# Minibinder variants against an Emticicia LytTR-type protein

The target is an HTH LytTR-type domain-containing protein from Emticicia, possibly a single domain of it. Its binding site is a patch of strands and loops, which an 83-residue minibinder meets mainly with helices 2 and 3.

Target sequence: MKDINYTSMKTNFPMNPSLTLRFLVGGKSKFVRPEEVIFLESKINYTILYLTNGRTYLSARNLQVYENKLMVLPYFFRIHRGIIINMLQIEKIKLDKLSGSVLLQSGEELCISRRRIKEFEARYNAI

Starting binder: MLTMEELLENGRRYLAGELSASDKHAAASASLQYVEALRSASRDPRQRRRARRISERLIEAYEDDDPETFLAALEDLGEVAAE

This is the structural model for those sequences.
């Protein structure tokens, strides 16, 4: 297989899909890269995204939409039916026999549901 | 938490084109918090359904930059809160 593929002769490179999350804010699209996200929280009728710069975004889409978009990335994990975290933003993990929590860069300490602890541990150790 | 009158003033300023992007975000956040508090305190299924529908209208109006719909939803919220 050859690395002789000189692409400087082309005026356009193929678009590499890069995962970004799109939000409507005041009728304008805002784009967020996944590494900027600390965690996502489900409210009854909307989702809040918490970002590394201290800002939040509000979305009318439910948390499942974001989980589906983010599951191609190994470092996002749904710890609870209402919370998806970016595991690269974890500062501290507390795991016990039947309980677990994470401390995130934002200062939030969030509980991992009992049923998710084994999978969380396996996924966290694999990243 | 803002009062209902403060939320309505935010909505009127939004309609008047007086809010910056960060002010619109703050207005939407405060309005959604108020609706959630009202819904959480209510034991009346009808009131809870109305609050849910108002919340949906608020977040969609914010996303679409639609101050007319946003203010109308706030006015309906004021009616529900006064019951």
């Amino acid at each position: 297989m050859k690395d002789i593929n000189y692409t400087s002769m082309k005026t356009n490179f193929p678009m590499n899909p890069s995962l970004t999350l799109r939000f409507l804010v005041g009728g304008k699209s805002k784009f967020v890269r996944p590494e900027e996200v600390i965690f996502l929280e489900s409210k009854i009728n909307y989702t809040i995204l918490y970002l590394t710069n201290g800002r939040t975004y509000l979305s009318a889409r439910n948390l499942q939409v974001y989980e589906n978009k983010l599951m191609v990335l190994p470092y996002f994990f749904r710890i609870h039916r209402g919370i998806i975290i970016n595991m690269l933003q974890i500062e501290k993990i507390k795991l016990d026999k039947l309980s677990g929590s994470v401390l995130l860069q934002s200062g939030e300490e969030l509980c991992i549901s009992r049923r998710r602890i084994k999978e969380f541990e396996a996924r966290y150790n694999a990243i | 938490m803002l009062t209902m009158e403060e939320l309505l003033e935010n909505g009127r300023r939004y309609l008047a084109g007086e809010l910056s992007a960060s002010d619109k975000h703050a207005a939407a956040s405060a309005s959604l918090q108020y609706v959630e508090a009202l819904r959480s305190a209510s034991r009346d299924p009808r009131q809870r359904r109305r609050a849910r529908r108002i919340s949906e209208r608020l977040i969609e109006a914010y996303e679409d930059d639609d101050p007319e719909t946003f203010l109308a939803a706030l006015e309906d919220l004021g009616e529900v809160a006064a019951e």

All structures and binding effects described here are computed predictions, not experimental measurements. Each candidate is built on and compared with the running best, initially the starting binder.

## L32A+R39N

In binder helix 2, L32 rests on target Y46 and R39 on target I44. In this model, L32A+R39N appears to leave the binder worse at binding the target. Both new residues keep those partners, but binder S55 and E56 lose their packing on target N45, as does binder E63 on target A60. The shorter side chains may change how helix 3 sits.

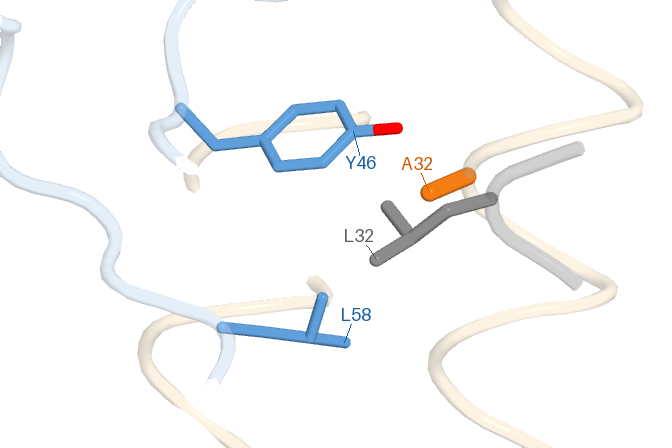
L32A beside target Y46 and L58, with the old side chain gray, the new one orange and target residues blue. Each close-up shows one of several predicted models, with close polar atoms joined by dashes; the description keeps to bonds found in a majority of the models.

## L32I+R52F

Binder L32 lies against target Y46, while R52 in helix 3 grazes target N45. The binder bearing L32I+R52F is predicted to engage the target far less tightly than the running best does. No reliable bound arrangement emerges, and the effects of the swaps cannot be separated.

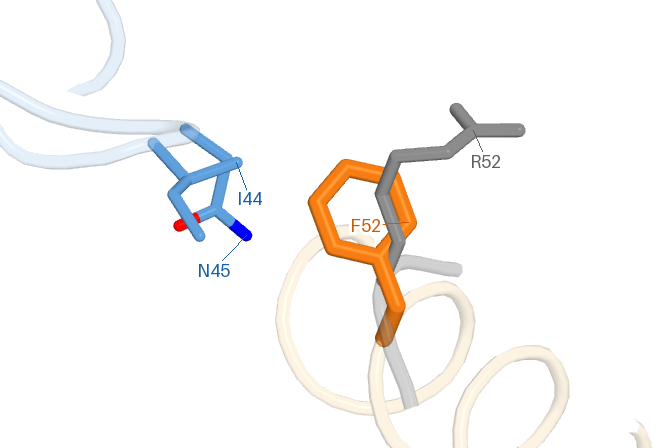
R52F beside target I44 and N45.

## Y62Q+D65H

Binder Y62 in helix 3 covers target L58, and the binder's loop residue D65 meets target G26. Per the computation, Y62Q+D65H appears to compromise binding severely. The binder cannot be placed with confidence, perhaps partly because glutamine offers a leucine much less nonpolar surface than a ring does.

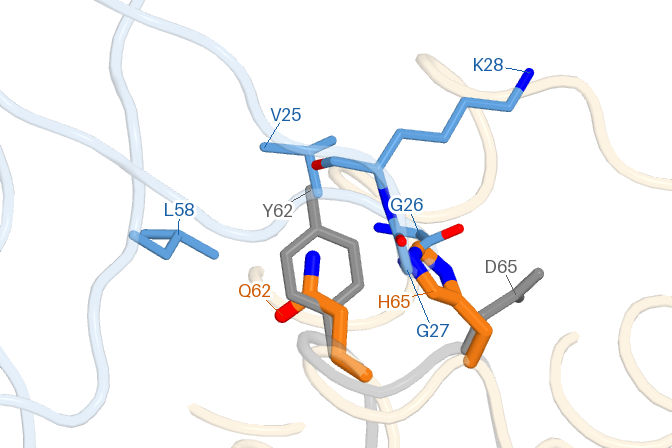
Y62Q+D65H laid onto the earlier pose, near target V25, G26, G27, K28 and L58.

## S55E+E56F

Binder S55 and E56, neighbors in helix 3, both lean on target N45. For S55E+E56F, the model expects binding to fall sharply. The new contacts are uncertain, but a larger acid and a bulky ring may crowd this small polar partner.

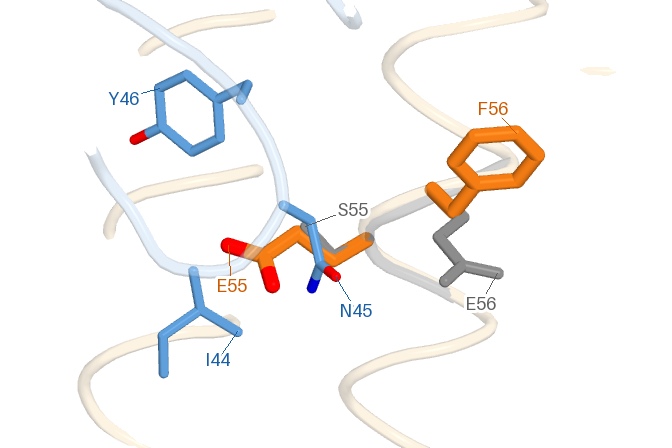
S55E+E56F laid onto the earlier pose, near target I44, N45 and Y46.

## I59Y

Binder I59 in helix 3 sits across target L58, S59 and A60. The I59Y form of the binder is predicted to grip the target far less tightly. It finds no convincing placement, which suggests that tyrosine is too large for a space suited to a compact aliphatic side chain.

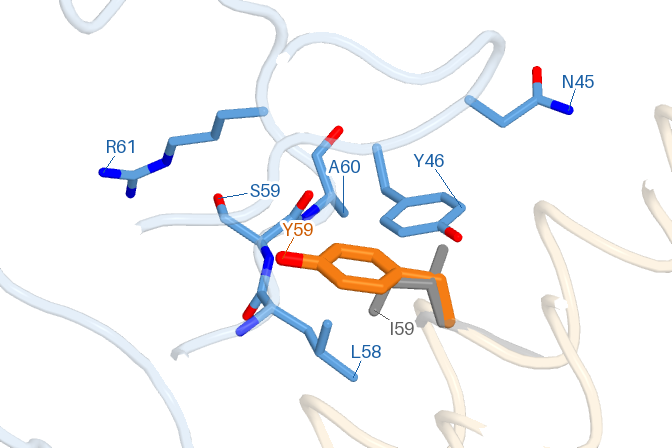
I59Y laid onto the earlier pose, near target N45, Y46 and L58 through R61.

## L32F

This swap puts a ring in place of binder L32, which touches target Y46. For the binder in complex with the target, L32F is predicted to be a strongly affinity-reducing change. The complex is poorly defined. Aromatic rings can pair well, but there may be no room for that here.

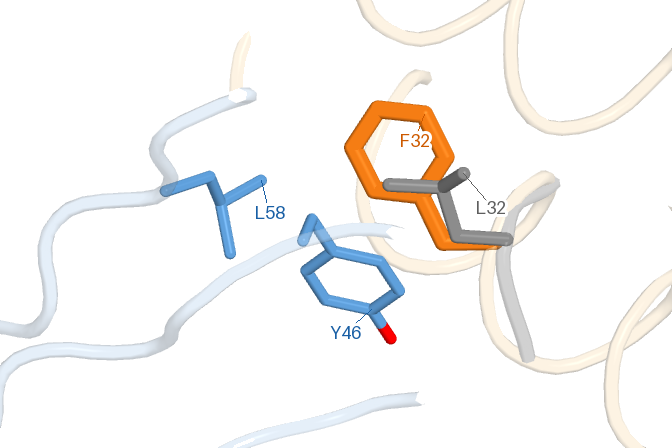
L32F laid onto the earlier pose, near target Y46 and L58.

## D65A

Binder D65 lies in a loop against target G26. In this model, D65A appears to leave the binder far worse at binding the target. No dependable pose remains. Aspartate often shapes turns by hydrogen bonding to nearby backbone, a possible role that alanine could not fill.

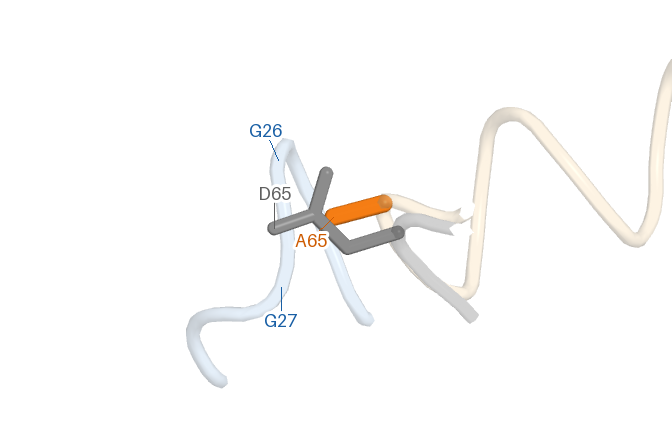
D65A beside target G26 and G27.

## E36Y+D64E

Binder E36 in helix 2 brushes target I44, and D64 in helix 3 only just reaches target L24 and G27. The binder bearing E36Y+D64E is expected to engage the target far less tightly than the running best does. Its placement is uncertain, and the faint original contacts do not explain so large a loss.

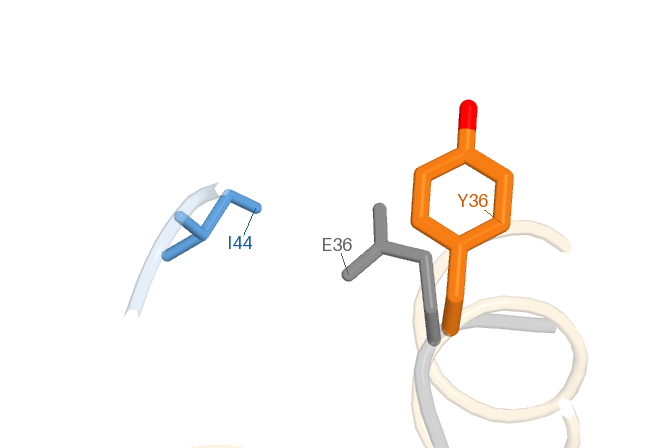
E36Y laid onto the earlier pose, near target I44.

## L32I+R52S

This candidate changes binder L32, next to target Y46, and binder R52, at the fringe of target N45. Per the computation, L32I+R52S appears to compromise binding severely. There is no trustworthy pose to inspect. Both candidates containing L32I fare badly, so isoleucine's branching near the backbone is a suspect, though neither isolates it.

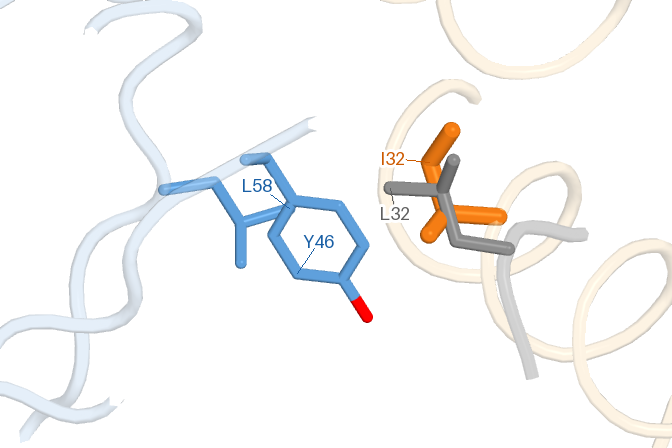
L32I beside target Y46 and L58.

## E60H

Binder E60 in helix 3 makes only glancing contact with target A60. For E60H, the model expects binding to rise substantially, and this candidate becomes the running best. Binder H60 now packs against that alanine. A flat, mostly neutral ring probably suits the small nonpolar partner better than a carboxylate, which prefers to stay in water.

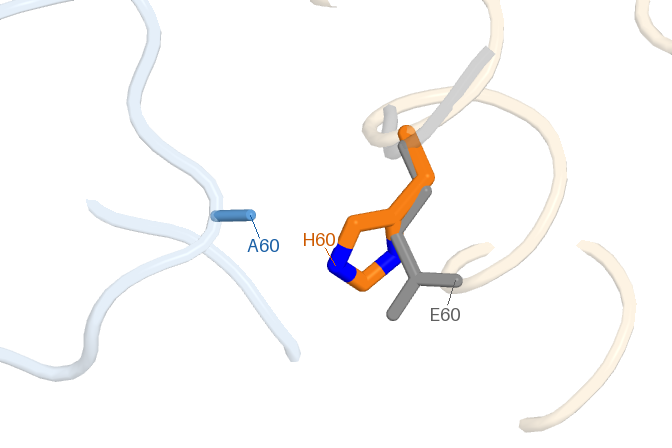
E60H beside target A60.

## Y62M

The ring of binder Y62 rests on target L58. The Y62M form of the binder is predicted to grip the target far less tightly. No clear binding mode survives. Methionine is hydrophobic too, so the position may depend on tyrosine's broad, rigid shape.

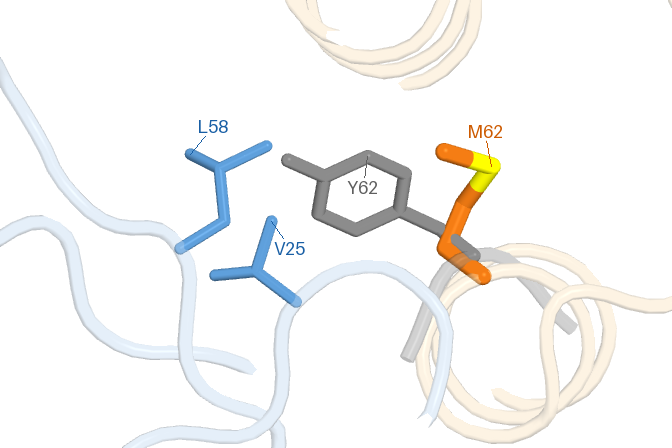
Y62M laid onto the earlier pose, near target V25 and L58.

## H25F

Binder H25 in helix 2 hydrogen bonds to target T56, including its backbone, and lies against target L58. In the modelled complex, H25F is a strongly affinity-reducing change. The binder has no well-defined position. Phenylalanine keeps a ring but lacks histidine's nitrogens, so the likely cost is the hydrogen bonding to the target strand.

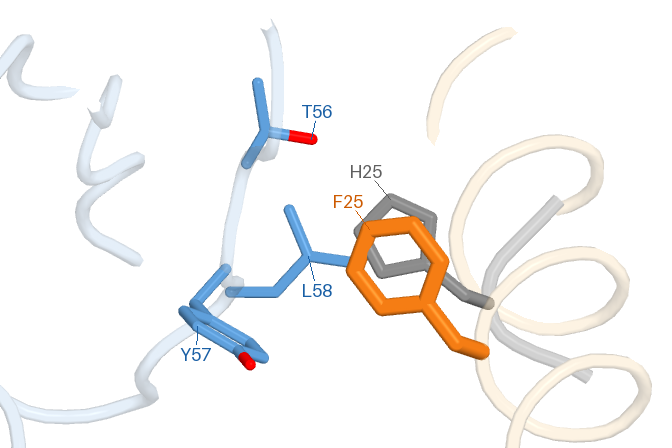
H25F beside target T56, Y57 and L58.

## R52Y

In the running best, binder R52 rests on target I44, and its backbone hydrogen bonds to target N45. In this model, R52Y appears to leave the binder no better or worse at binding the target, and it is not kept.

Binder Y52 preserves those contacts and adds packing and a hydrogen bond with target N45. Binder S55 also gains a hydrogen bond to that asparagine, and binder E36 settles against target Y46. The contacts do not explain why these additions bring no net benefit.

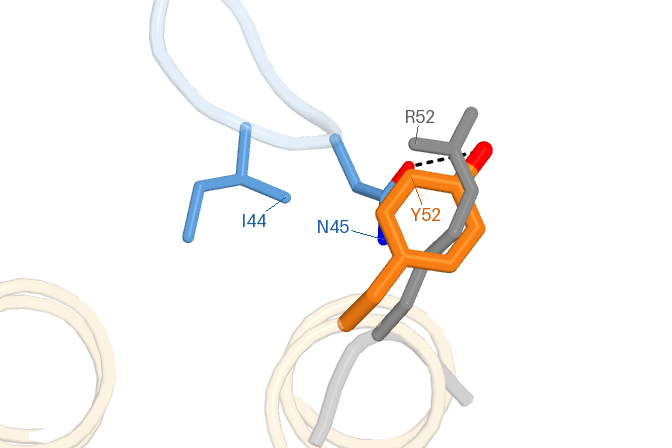
R52Y beside target I44 and N45.

## S22D+E56R

Binder S22 in helix 2 has no lasting target contact, while E56 leans on target N45. The binder bearing S22D+E56R is predicted to engage the target more tightly than the running best does, and both swaps are carried forward with E60H. Binder D22 forms a salt bridge with target R55, and binder R56 hydrogen bonds to target N45 while still packing against it. Either polar contact, or both, could account for the gain.

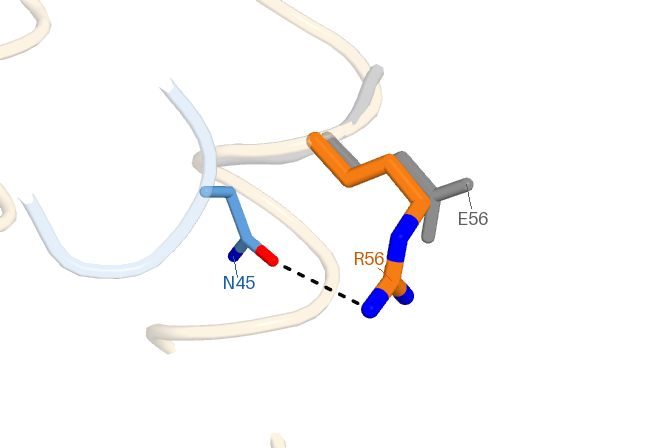
E56R beside target N45.

## R39A+E63N

Binder R39 touches target I44. In helix 3, binder E63 packs against target L24 and A60, pairs backbone to backbone with target G27, and hydrogen bonds to the backbone of target A60. Per the computation, R39A+E63N appears to compromise binding severely.

Binder A39 has no steady partner, and N63 instead meets target Y57 and hydrogen bonds to the backbone of target L58. Binder D22 loses its salt bridge, and binder R52 lets go of target I44 and N45. Such scattered losses suggest that the whole binder shifts.

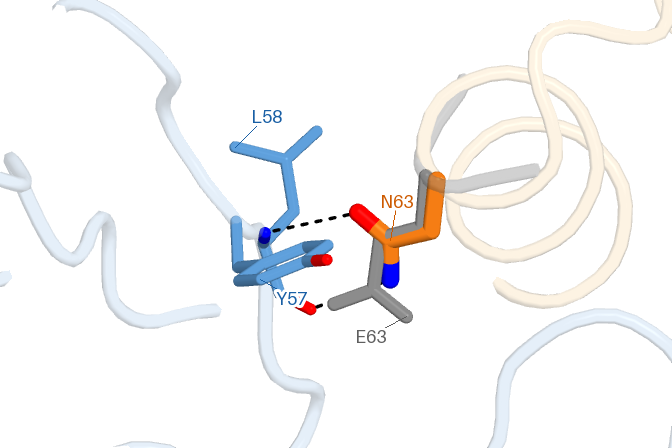
E63N near target Y57 and L58, with the old binder laid onto the new pose.

## D22L+Q33V

Binder D22 holds the salt bridge to target R55, and Q33, also in helix 2, skims target Y46. For D22L+Q33V, the model expects binding to fall sharply. Neither new residue keeps a stable target contact. Losing the charge pair is a plausible cause, although Q33V may contribute.

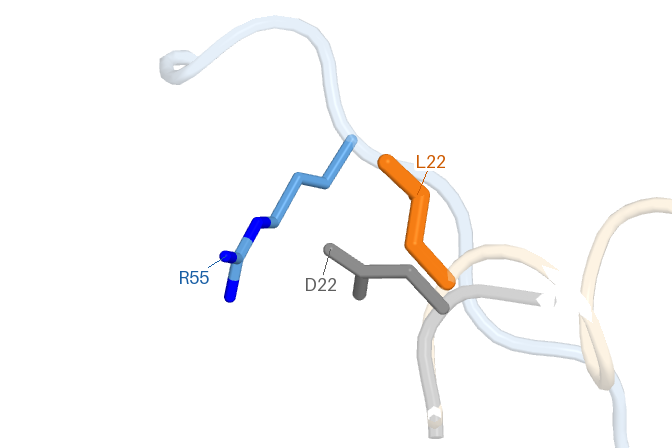
D22L beside target R55.

## Y62V

This swap shortens binder Y62, which covers target L58. The Y62V form of the binder is predicted to grip the target far less tightly. The model cannot settle on a pose. Like glutamine and methionine, valine probably fails to replace the ring's packing surface.

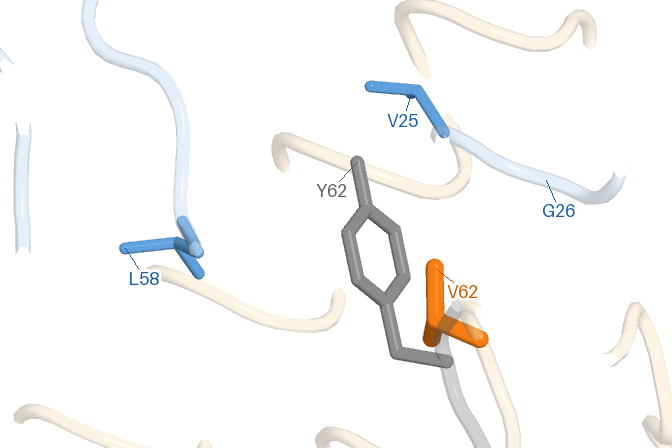
Y62V beside target V25, G26 and L58.

## E36D+R39V

About a turn apart in helix 2, binder E36 grazes target I44 and binder R39 packs against it. In the modelled complex, E36D+R39V is an affinity-enhancing change, and both swaps join the running best. Binder D36 now hydrogen bonds to target Y46 and rests against it, while binder V39 keeps the contact with target I44. The shorter acid may be better placed for the tyrosine, and valine is a natural nonpolar match for isoleucine, but neither swap is tested alone.

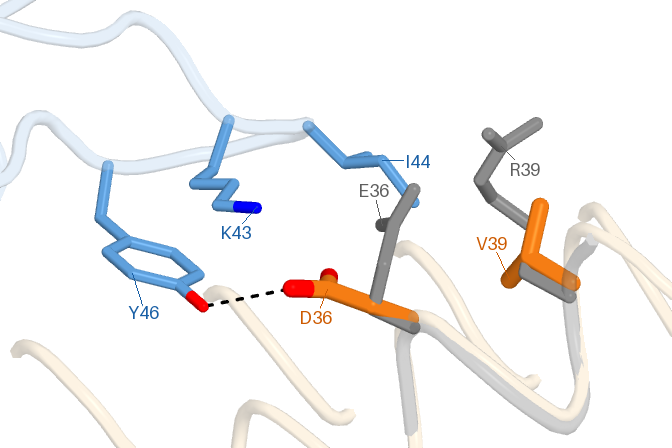
E36D+R39V beside target K43, I44 and Y46.

## R52M

Binder R52 still lies on target I44, with its backbone hydrogen bonded to target N45. In this model, R52M appears to leave the binder no better or worse at binding the target, so the running best stays. Binder M52 keeps both interactions. As with tyrosine, this suggests that arginine's charge is dispensable here.

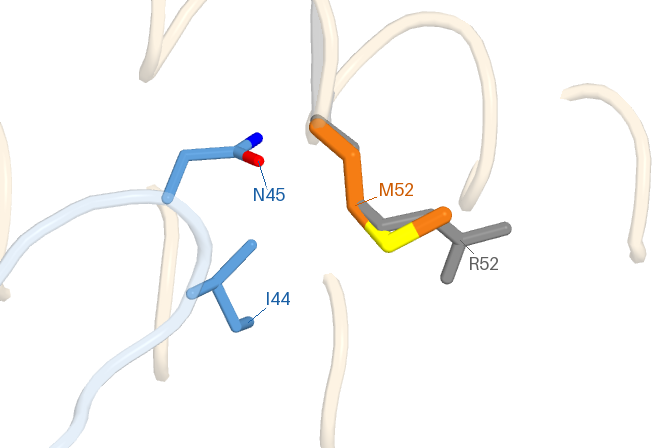
R52M beside target I44 and N45.

## S22D+E36D+R39V+E56R+E60H

The best design overall carries these swaps. It is predicted to bind far better than the starting binder, and its interface is modelled with confidence.

Final binder: MLTMEELLENGRRYLAGELSADDKHAAASASLQYVDALVSASRDPRQRRRARRISRRLIHAYEDDDPETFLAALEDLGEVAAE

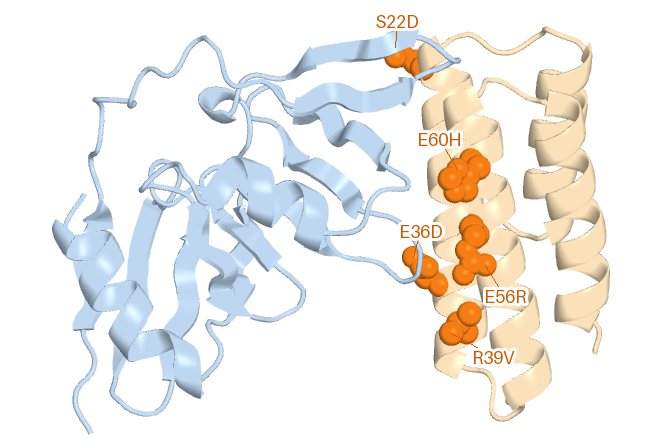
The whole final complex, with the target pale blue, the binder pale orange and side chains that differ from the start as orange spheres.

## What this target wants from a binder

The predictions favor a closely fitted nonpolar center around target Y46 and L58, supplied by binder L32, I59 and Y62. Binder H25 adds hydrogen bonding to the strand at target T56, while binder E63 and D65 meet the target's G26 and G27 loop. Histidine at binder position 60, against target A60, gives the only predicted gain traceable to a single swap.

Around that center, the model favors an acid at binder position 22 facing target R55, a short hydrogen-bonding acid at 36 facing target Y46, valine at 39 against target I44, and polar S55 and R56 by target N45. The evidence for these comes from paired swaps. Binder position 52 is more tolerant, accepting arginine, tyrosine or methionine.

The predictions argue against aromatic bulk at binder positions 32 and 59, removing the ring at 62, and removing the polar groups at 25 or 65. Added contacts alone do not guarantee better predicted binding, so shape and chemistry need to be matched position by position.